The target is a DUF4258 domain-containing protein from a Candidatus Woesearchaeota archaeon.

Target sequence: MKFSNIIIEDKIKEKILTKHRVEAEEIKRVLLSNPLVLRAKYERYMAIGKDEIYLTIIFESKKDITSIITAYHSSEAQIKLYKKKKF

Starting antibody Fv, numbered sequentially along each of VH and VL: VH: QVQLVQSGAEVKKPGASVKVSCETSGYTFDDYDISWVRQAPGHGLEWMGWISPYLGETNYAQKLQGRVTMTTDTSTSTAYMELRSLRSDDTAVYYCARDELFGFILDYWGQGTLVTVSS VL: DIQMTQSPSSVSASVGDRVTITCRASQGISFLLAWFQHKPGKAPKLLIYAADILQSGVPSRFSGSGSGTDFTLTISSLQPEDFATYYCQQTYRSPTTFGQGTRLEIK

Co-folded model of the target and the binder:
């Protein structure tokens, strides 16, 4: 999946930074790094990728617009998933 | 040390309601969803629904729509499942499980709560 | 909904045996399958996620394989504590669904 129209609303950006210590630029870099993308619950997607650290990003995708829901440092299980399935 | 501790067994009459609690510890409560799963005697596992404390969202199994309500209290790191209009075939062990946000991976489970519905 | 069908429904085996349990999905689910162990009076325990990734703390005698529609759980050398019911779960599409279970009994 390619990401060209990434939207992070200001309220979401602030919550992610405060709660998970993840910056918007880190989210964008990981999405552009060819991450492992899986269908998450309902109509959402999960991206797992590494720039300097592993991030897990939950997003919606509609009409080529990627709307960020949340992002956090990946769990050990998610890193294992990335390493085993991204090859 | 992830732990999910559920409320005790309940005996109910048909038509009543039951509310099961699931108190969590050892992780950040609203970084994960909570799924509820039940098992009737002699049957397999049946998914009931999930609740996301972070997203403020729920999703219920179609068979239970209108009879189930799932809620959370972030200040106590506790999830709740209420099932109304109980029938005898609702007799089951009810489980809560921590749900990783990448596709219903239920990695830690509560000990289960037996709910018996009888006249 | 995606139906998950396990085979066999039950199996009798001895300590030290190699046991294979299969799970078939009614449509393709990629690698999005988990395996659980369930003993009477206890909570289900996650063994394997994403078809072949062993959950932390699970003994290496457990392994999983498969993709698409056909999946297997293998126990390479049964131990006394492995007698239980085993469930597969598809995690590909809502609603998530479980197989009917495979009961593993002492022979």
């Amino acid at each position: 999946m390619k990401f060209s129209n990434i939207i992070i609303e200001d309220k979401i950006k602030e919550k992610i930074l405060t709660k998970h210590r993840v910056e918007a630029e880190e989210i964008k870099r990981v999405l552009l790094s060819n991450p492992l993308v899986l269908r998450a619950k309902y109509e959402r997607y999960m991206a797992i990728g590494k720039d300097e650290i592993y991030l897990t990003i939950i997003f919606e995708s509609k009409k080529d617009i990627t709307s960020i829901i949340t992002a956090y440092h990946s769990s050990e299980a998610q890193i294992k998933l990335y390493k085993k399935k991204k090859f | 040390q992830v732990q999910l501790v559920q409320s005790g067994a309940e005996v109910k009459k048909p038509g009543a309601s039951v509310k099961v609690s699931c108190e969590t510890s050892g992780y950040t409560f609203d970084d994960y969803d909570i799924s509820w799963v039940r098992q009737a005697p002699g049957h397999g596992l049946e998914w009931m629904g999930w609740i996301s404390p972070y997203l403020g969202e729920t999703n219920y199994a179609q068979k239970l729509q209108g009879r189930v309500t799932m809620t959370t209290d972030t200040s106590t790191s506790t999830a709740y499942m209420e099932l109304r209009s109980l029938r005898s075939d609702d007799t089951a062990v009810y489980y809560c499980a921590r749900d990783e946000l990448f596709g219903f991976i239920l990695d830690y489970w509560g000990q289960g709560t037996l709910v018996t519905v009888s006249s | 909904d995606i139906q998950m069908t396990q085979s066999p429904s039950s199996v009798s085996a001895s300590v030290g045996d190699r046991v294979t349990i299969t799970c078939r999905a009614s449509q393709g689910i990629s690698f999005l399958l988990a395996w659980f162990q369930h003993k009477p009076g206890k909570a289900p325990k996650l063994l394997i996620y994403a078809a072949d990734i062993l959950q932390s703390g699970v003994p290496s005698r457990f392994s999983g394989s498969g993709s698409g529609t056909d999946f297997t759980l293998t126990i390479s050398s049964l131990q006394p504590e492995d007698f239980a019911t085993y469930y597969c779960q598809q995690t590909y599409r809502s609603p998530t669904t479980f197989g009917q279970g495979t009961r593993l009994e002492i022979k």

Every structure and binding outcome below comes from computational prediction rather than measurement.

## Step 1: VL position 54

Mutating L to F at VL position 54 has a neutral influence on predicted binding. Either side chain in CDR-L2 only grazes target K80. Elsewhere, VH D31 loses its salt bridge to target K19 at no evident cost. The starting design remains the parent sequence.

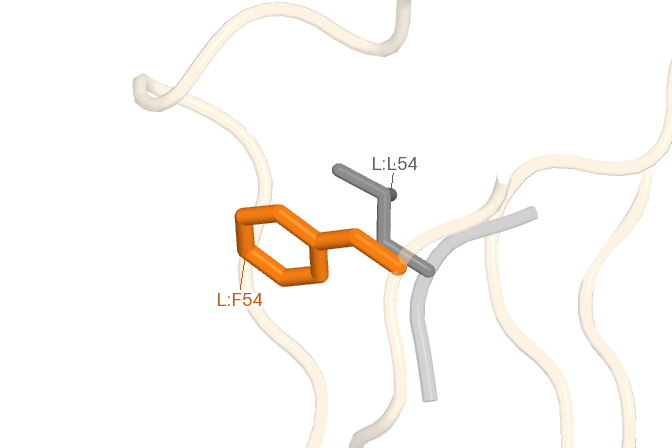
L to F at VL position 54, with the old side chain gray and the new orange; target residues, blue in close-ups, are too distant to appear here. Only one of the repeated predictions is pictured each time, with dashes for its possible hydrogen bonds; some don't hold up in repeat predictions, and the text doesn't count them.

## Step 2: VH position 101, VL positions 31 and 93

Compared with the parent sequence, L to I at VH position 101, F to T at VL position 31 and R to Y at VL position 93 produce looser predicted binding. VH I101 still rests against target Y72, and VL Y93 removes a positive charge near target R39. The small VL T31, however, gives up the ring's packing against target L38, L81 and K85. No single cause is isolated, and the mutations are dropped.

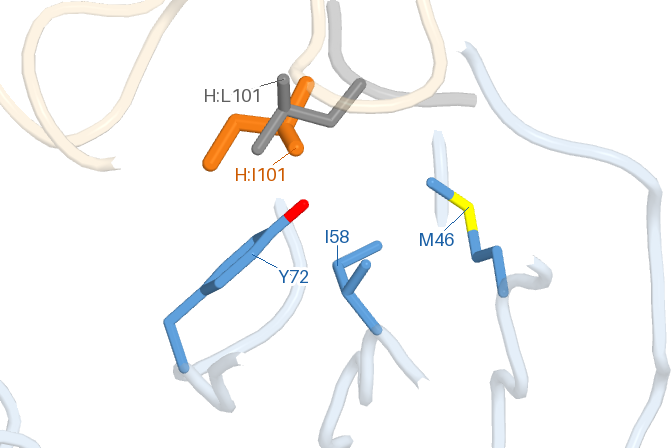
L to I at VH position 101, with target M46, I58 and Y72.

## Step 3: VL position 93

The variant with R to L at VL position 93 is predicted to be an equally effective binder. Leucine in CDR-L3 lies against target R39, where arginine brings two positive charges together. That apparent repulsion therefore seems to cost little, and the parent sequence stands.

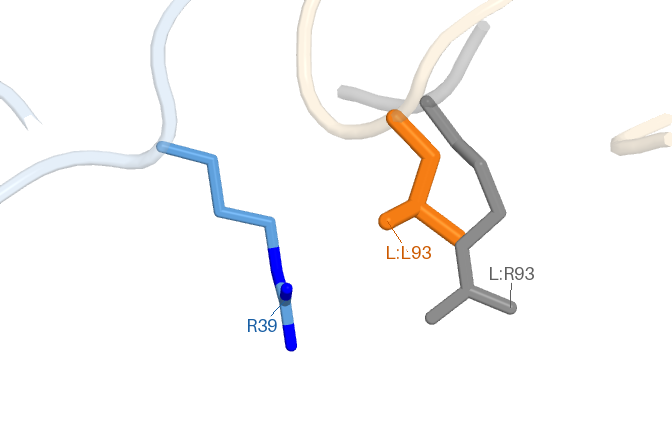
R to L at VL position 93, beside target R39.

## Step 4: VH positions 55, 59 and 104

Should VH adopt L to R at position 55, N to Y at position 59 and F to R at position 104, the target is expected to be held more weakly. VH R55 forms a salt bridge with target E60, while VH position 59 stays marginal to target Y42. VH R104 trades packing on target K41 for a hydrogen bond to the target R39 backbone. The pose shifts, and VH D30 and D31 both lose target K19, although the latter finds target K15 and H20. The new polar contacts apparently fail to compensate, and the set is discarded.

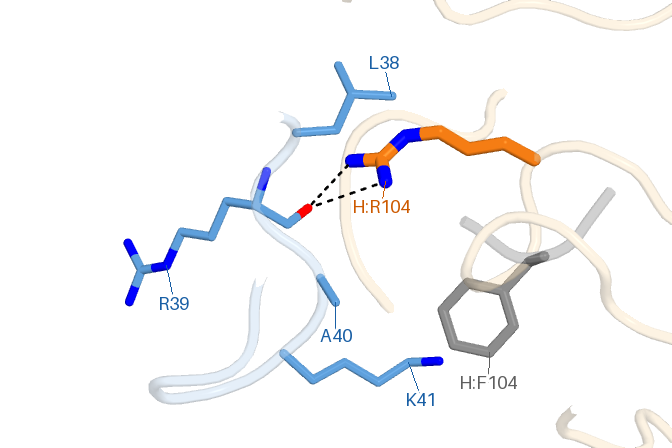
F to R at VH position 104, with target L38, R39, A40 and K41.

## Step 5: VH positions 30, 102 and 104

The VH variant with D to T at position 30, F to G at position 102 and F to R at position 104 is predicted to bind far worse. It removes the side chains that pair with target K19, brush target M46 and lean on target K41, respectively. No reliable pose emerges, so its contacts are unknown. VH R104, shared with step 4, may be ill suited beside a lysine. Nothing is retained.

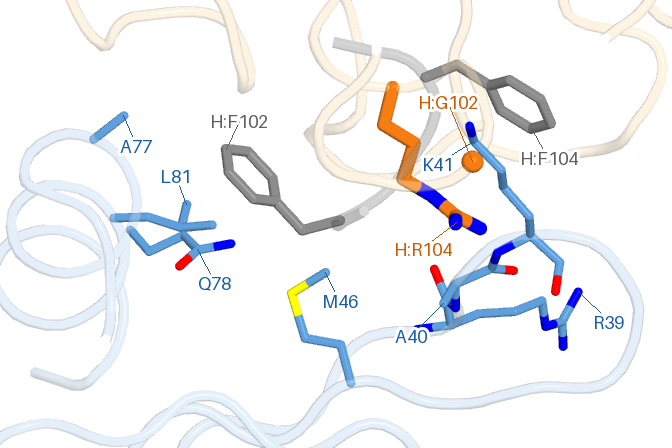
F to G at VH position 102 and F to R at VH position 104, overlaid on the parent pose near target R39, K41 and M46.

## Step 6: VH position 57

The mutation E to Q at VH position 57 looks like a setback in the prediction. Glutamine is similar in size but uncharged, so the CDR-H2 salt bridge to target R44 gives way to glancing contact with target Y42 and R44. The charge appears to matter, even though VH F102 gains packing on target A40 and R44. The glutamate stays.

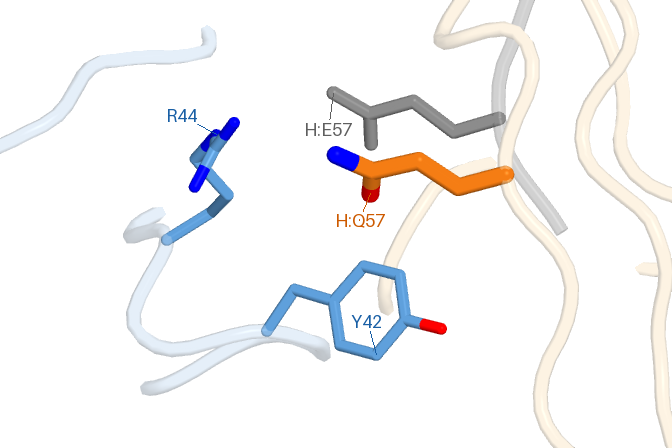
E to Q at VH position 57, with target Y42 and R44.

## Step 7: VL positions 31, 52 and 93

Within VL, F to E at position 31, D to E at position 52 and R to Q at position 93 together disfavor predicted binding. VL E31 replaces aromatic packing with salt bridges to target K84 and K85, VL E52 switches from target K85 to K84, and VL Q93 makes no lasting contact. VL Y49 and A50 lose their hydrogen bonds to target A77 and K85. Extra charge pairs seem insufficient here, and the set is dropped.

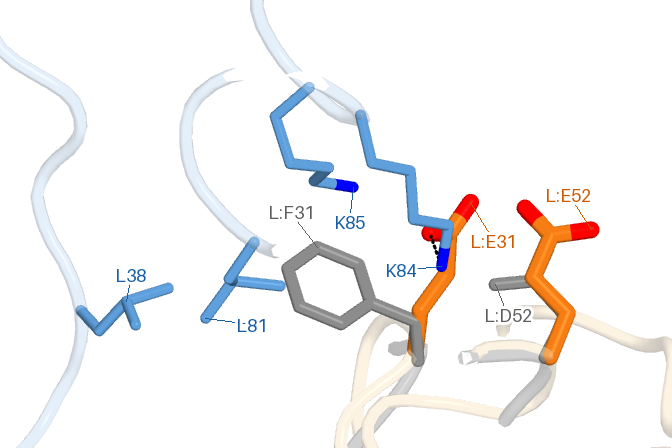
F to E at VL position 31 and D to E at VL position 52, with target L38, L81, K84 and K85.

## Step 8: VH position 102

Relative to the parent sequence, F to S at VH position 102 produces about equivalent modelled binding. This CDR-H3 ring only skims target M46, which may explain why a serine without stable contacts is tolerated. Neighboring VH L101 moves from target Y72 to M46, and VH D31 loses target K19. The mutation is not kept.

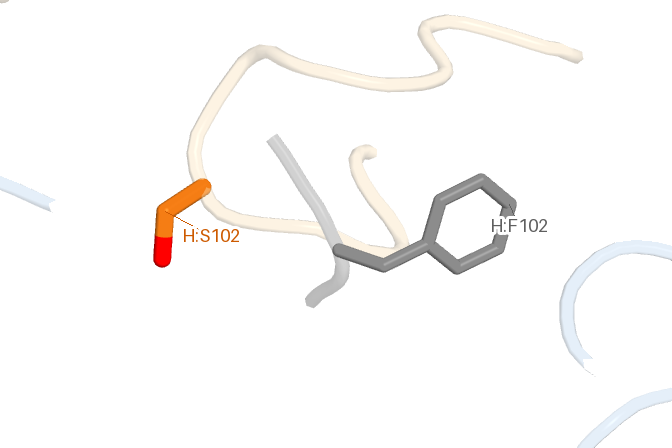
F to S at VH position 102, with the old binder overlaid on the new pose.

## Step 9: VH positions 54 and 104, VL position 31

With Y to T at VH position 54, F to L at VH position 104 and F to W at VL position 31, the variant is computed to be a comparably effective binder. VL W31 preserves packing on target L38, L81 and K85. VH T54 gives up tyrosine's hold on target K15 and T70, and VH L104 leaves target K41. In the shifted pose, that lysine pairs with VH E57 instead of VH D33 and D99, while VH L55 and L101 gain hydrophobic contacts, perhaps offsetting the losses. The parent sequence is unchanged.

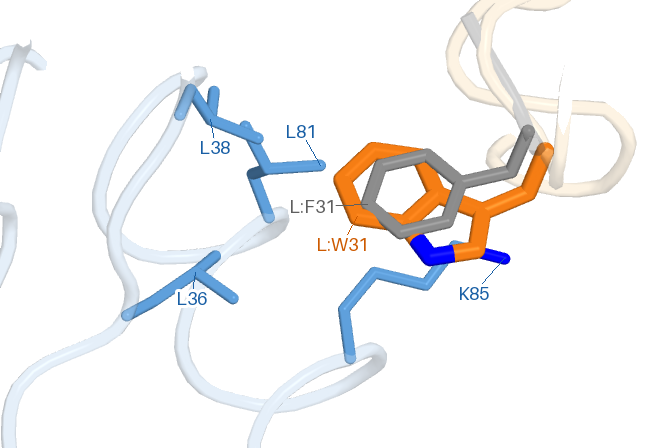
F to W at VL position 31, with target L36, L38, L81 and K85.

## Step 10: VH positions 32, 57 and 100

Should VH take Y to E at position 32, E to N at position 57 and E to R at position 100, the target is predicted to be held far more weakly. VH position 32 has no stable contact either way. VH N57 loses the salt bridge to target R44, echoing step 6, and VH R100 loses the hydrogen bond to target S75. Reversing a charge opposite this lysine-rich surface may add to the penalty. None is carried forward.

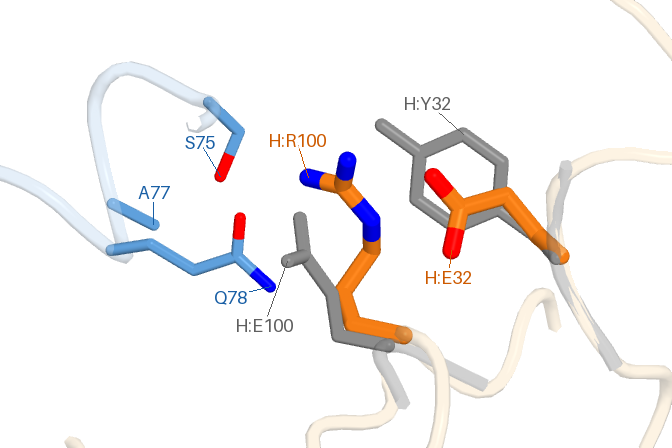
E to R at VH position 100 and Y to E at VH position 32, with target S75, A77 and Q78.

## Step 11: VH position 32, VL positions 31 and 50

The variant with Y to W at VH position 32, F to N at VL position 31 and A to G at VL position 50 is expected to bind about equally. Neither VH W32 nor VL N31 engages the target steadily, and VL G50 and D52 lose their bonds to target K85. New packing, including VL Y49 on target L81, may compensate. The ring at VL position 31 thus seems dispensable in some settings, but the parent sequence stands.

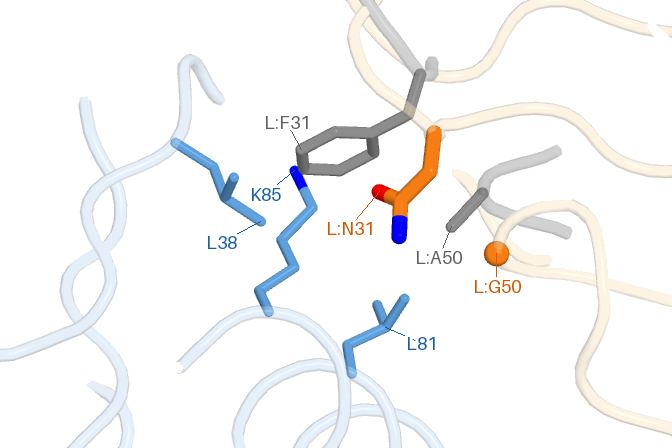
F to N at VL position 31 and A to G at VL position 50, with target L38, L81 and K85.

## Step 12: VH position 105

The mutation I to Y at VH position 105 looks like an improvement in predicted binding. Neither residue at this CDR-H3 position touches the target consistently in this comparison, so contacts do not explain the gain. An effect on loop shape is conceivable. This variant becomes the parent sequence.

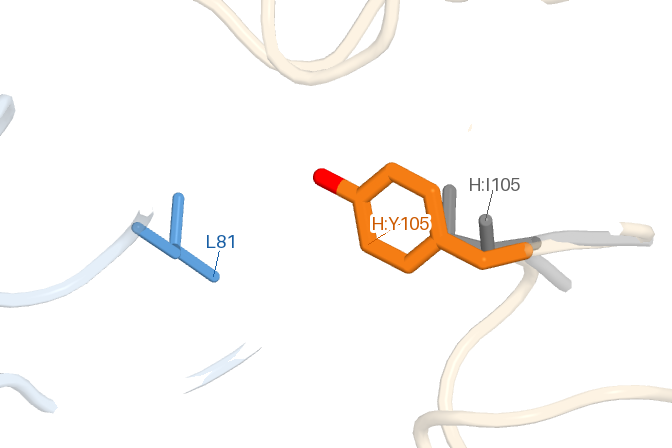
I to Y at VH position 105, with target L81.

## Step 13: VH position 55, VL positions 31 and 53

Together, L to F at VH position 55, F to I at VL position 31 and I to N at VL position 53 strongly disfavor modelled binding. VH F55 gains packing on target R44 and I69, but VL I31 loses target L38 and K85. VL N53 exchanges packing across target K80, L81 and K84 for a hydrogen bond to K84. Reduced nonpolar cover on this helix is a plausible cause, though not isolated. The set is discarded.

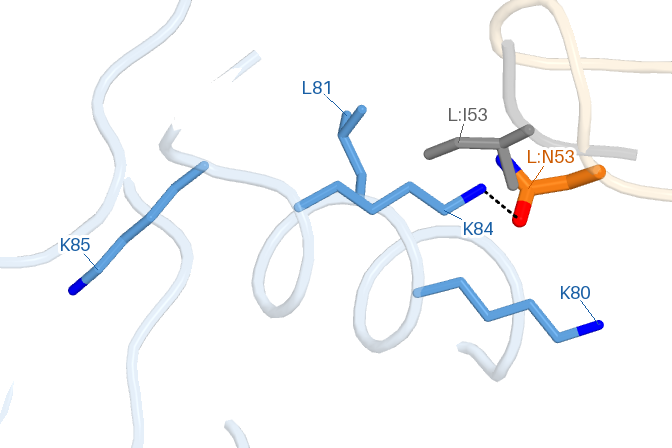
I to N at VL position 53, with target K80, L81, K84 and K85.

## Step 14: VH positions 50 and 102, VL position 92

Against the parent sequence, W to Y at VH position 50, F to G at VH position 102 and Y to A at VL position 92 produce tighter predicted binding. VH Y50 keeps a ring against target K41. VH G102 preserves the current parent's backbone-to-backbone hydrogen bond with that lysine but sheds packing on target I58. VL position 92 still only grazes target R39. No new contact explains the gain, although smaller side chains might ease crowding. All three enter the parent sequence.

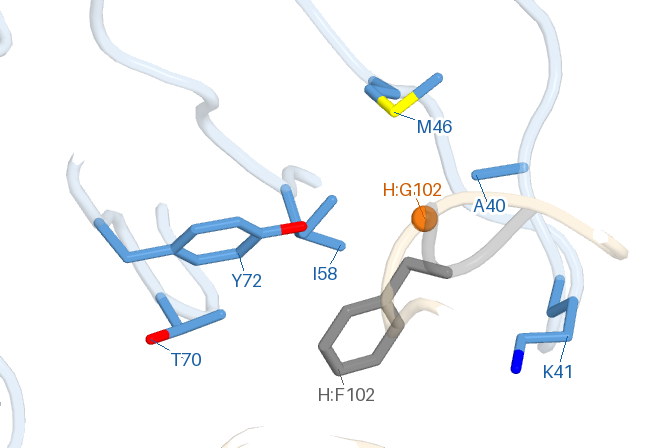
F to G at VH position 102, with target residues including K41, M46 and I58.

## Step 15: VL position 30

The variant with S to D at VL position 30 is predicted to be a similarly effective binder. Neither CDR-L1 residue makes lasting target contact, so the added charge apparently finds no partner. The serine stays.

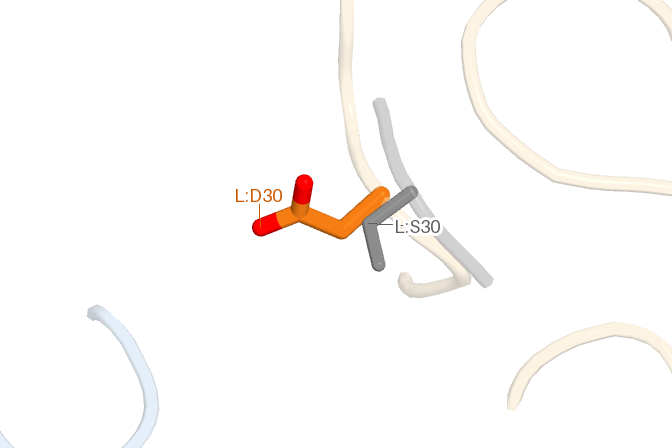
S to D at VL position 30, with no target residue near enough to draw.

## The resulting design

The best design comes from step 14 and is predicted to bind far better than the start. It carries W to Y at VH position 50, F to G at VH position 102, I to Y at VH position 105 and Y to A at VL position 92.

Final sequence: VH: QVQLVQSGAEVKKPGASVKVSCETSGYTFDDYDISWVRQAPGHGLEWMGYISPYLGETNYAQKLQGRVTMTTDTSTSTAYMELRSLRSDDTAVYYCARDELGGFYLDYWGQGTLVTVSS VL: DIQMTQSPSSVSASVGDRVTITCRASQGISFLLAWFQHKPGKAPKLLIYAADILQSGVPSRFSGSGSGTDFTLTISSLQPEDFATYYCQQTARSPTTFGQGTRLEIK

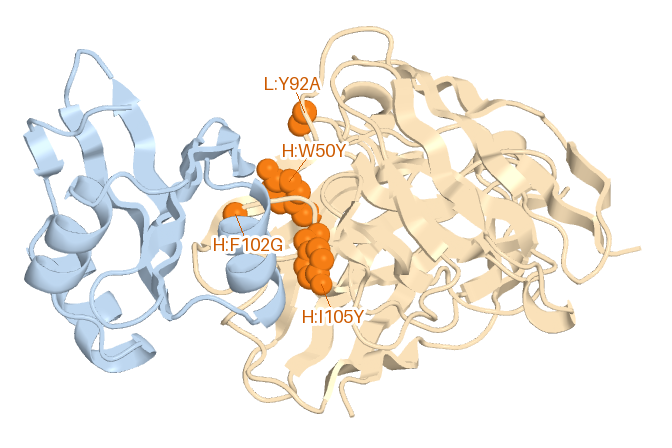
The final complex, with the target pale blue, the binder pale orange and the mutated side chains as orange spheres.

The predictions favor acidic side chains facing this basic target. The clearest case is VH E57, paired with target R44. In the confidently modelled final interface, VH D30 and D31 also pair with target K19, and VL D52 with target K84 and K85, while VH E100 hydrogen bonds to target S75 and Q78. Target K41 is enclosed by VH D33 and D99, the rings of VH Y50 and F104, and the CDR-H3 backbone.

Nonpolar packing complements these charges. VL F31 and I53 cover the helix around target L81, while VH Y54 and L101 lie against target T70 and Y72, although the rings at VL position 31 and VH position 54 are replaceable in some combinations. Tyrosine at VH position 105, which meets target A77 in the final model, is favored on its own, whereas the smaller VH Y50, VH G102 and VL A92 are supported only as a group.

The predictions argue against neutralizing VH E57. Less certainly, because these mutations occur only in combination, they also disfavor arginine at VH positions 100 and 104 and asparagine at VL position 53.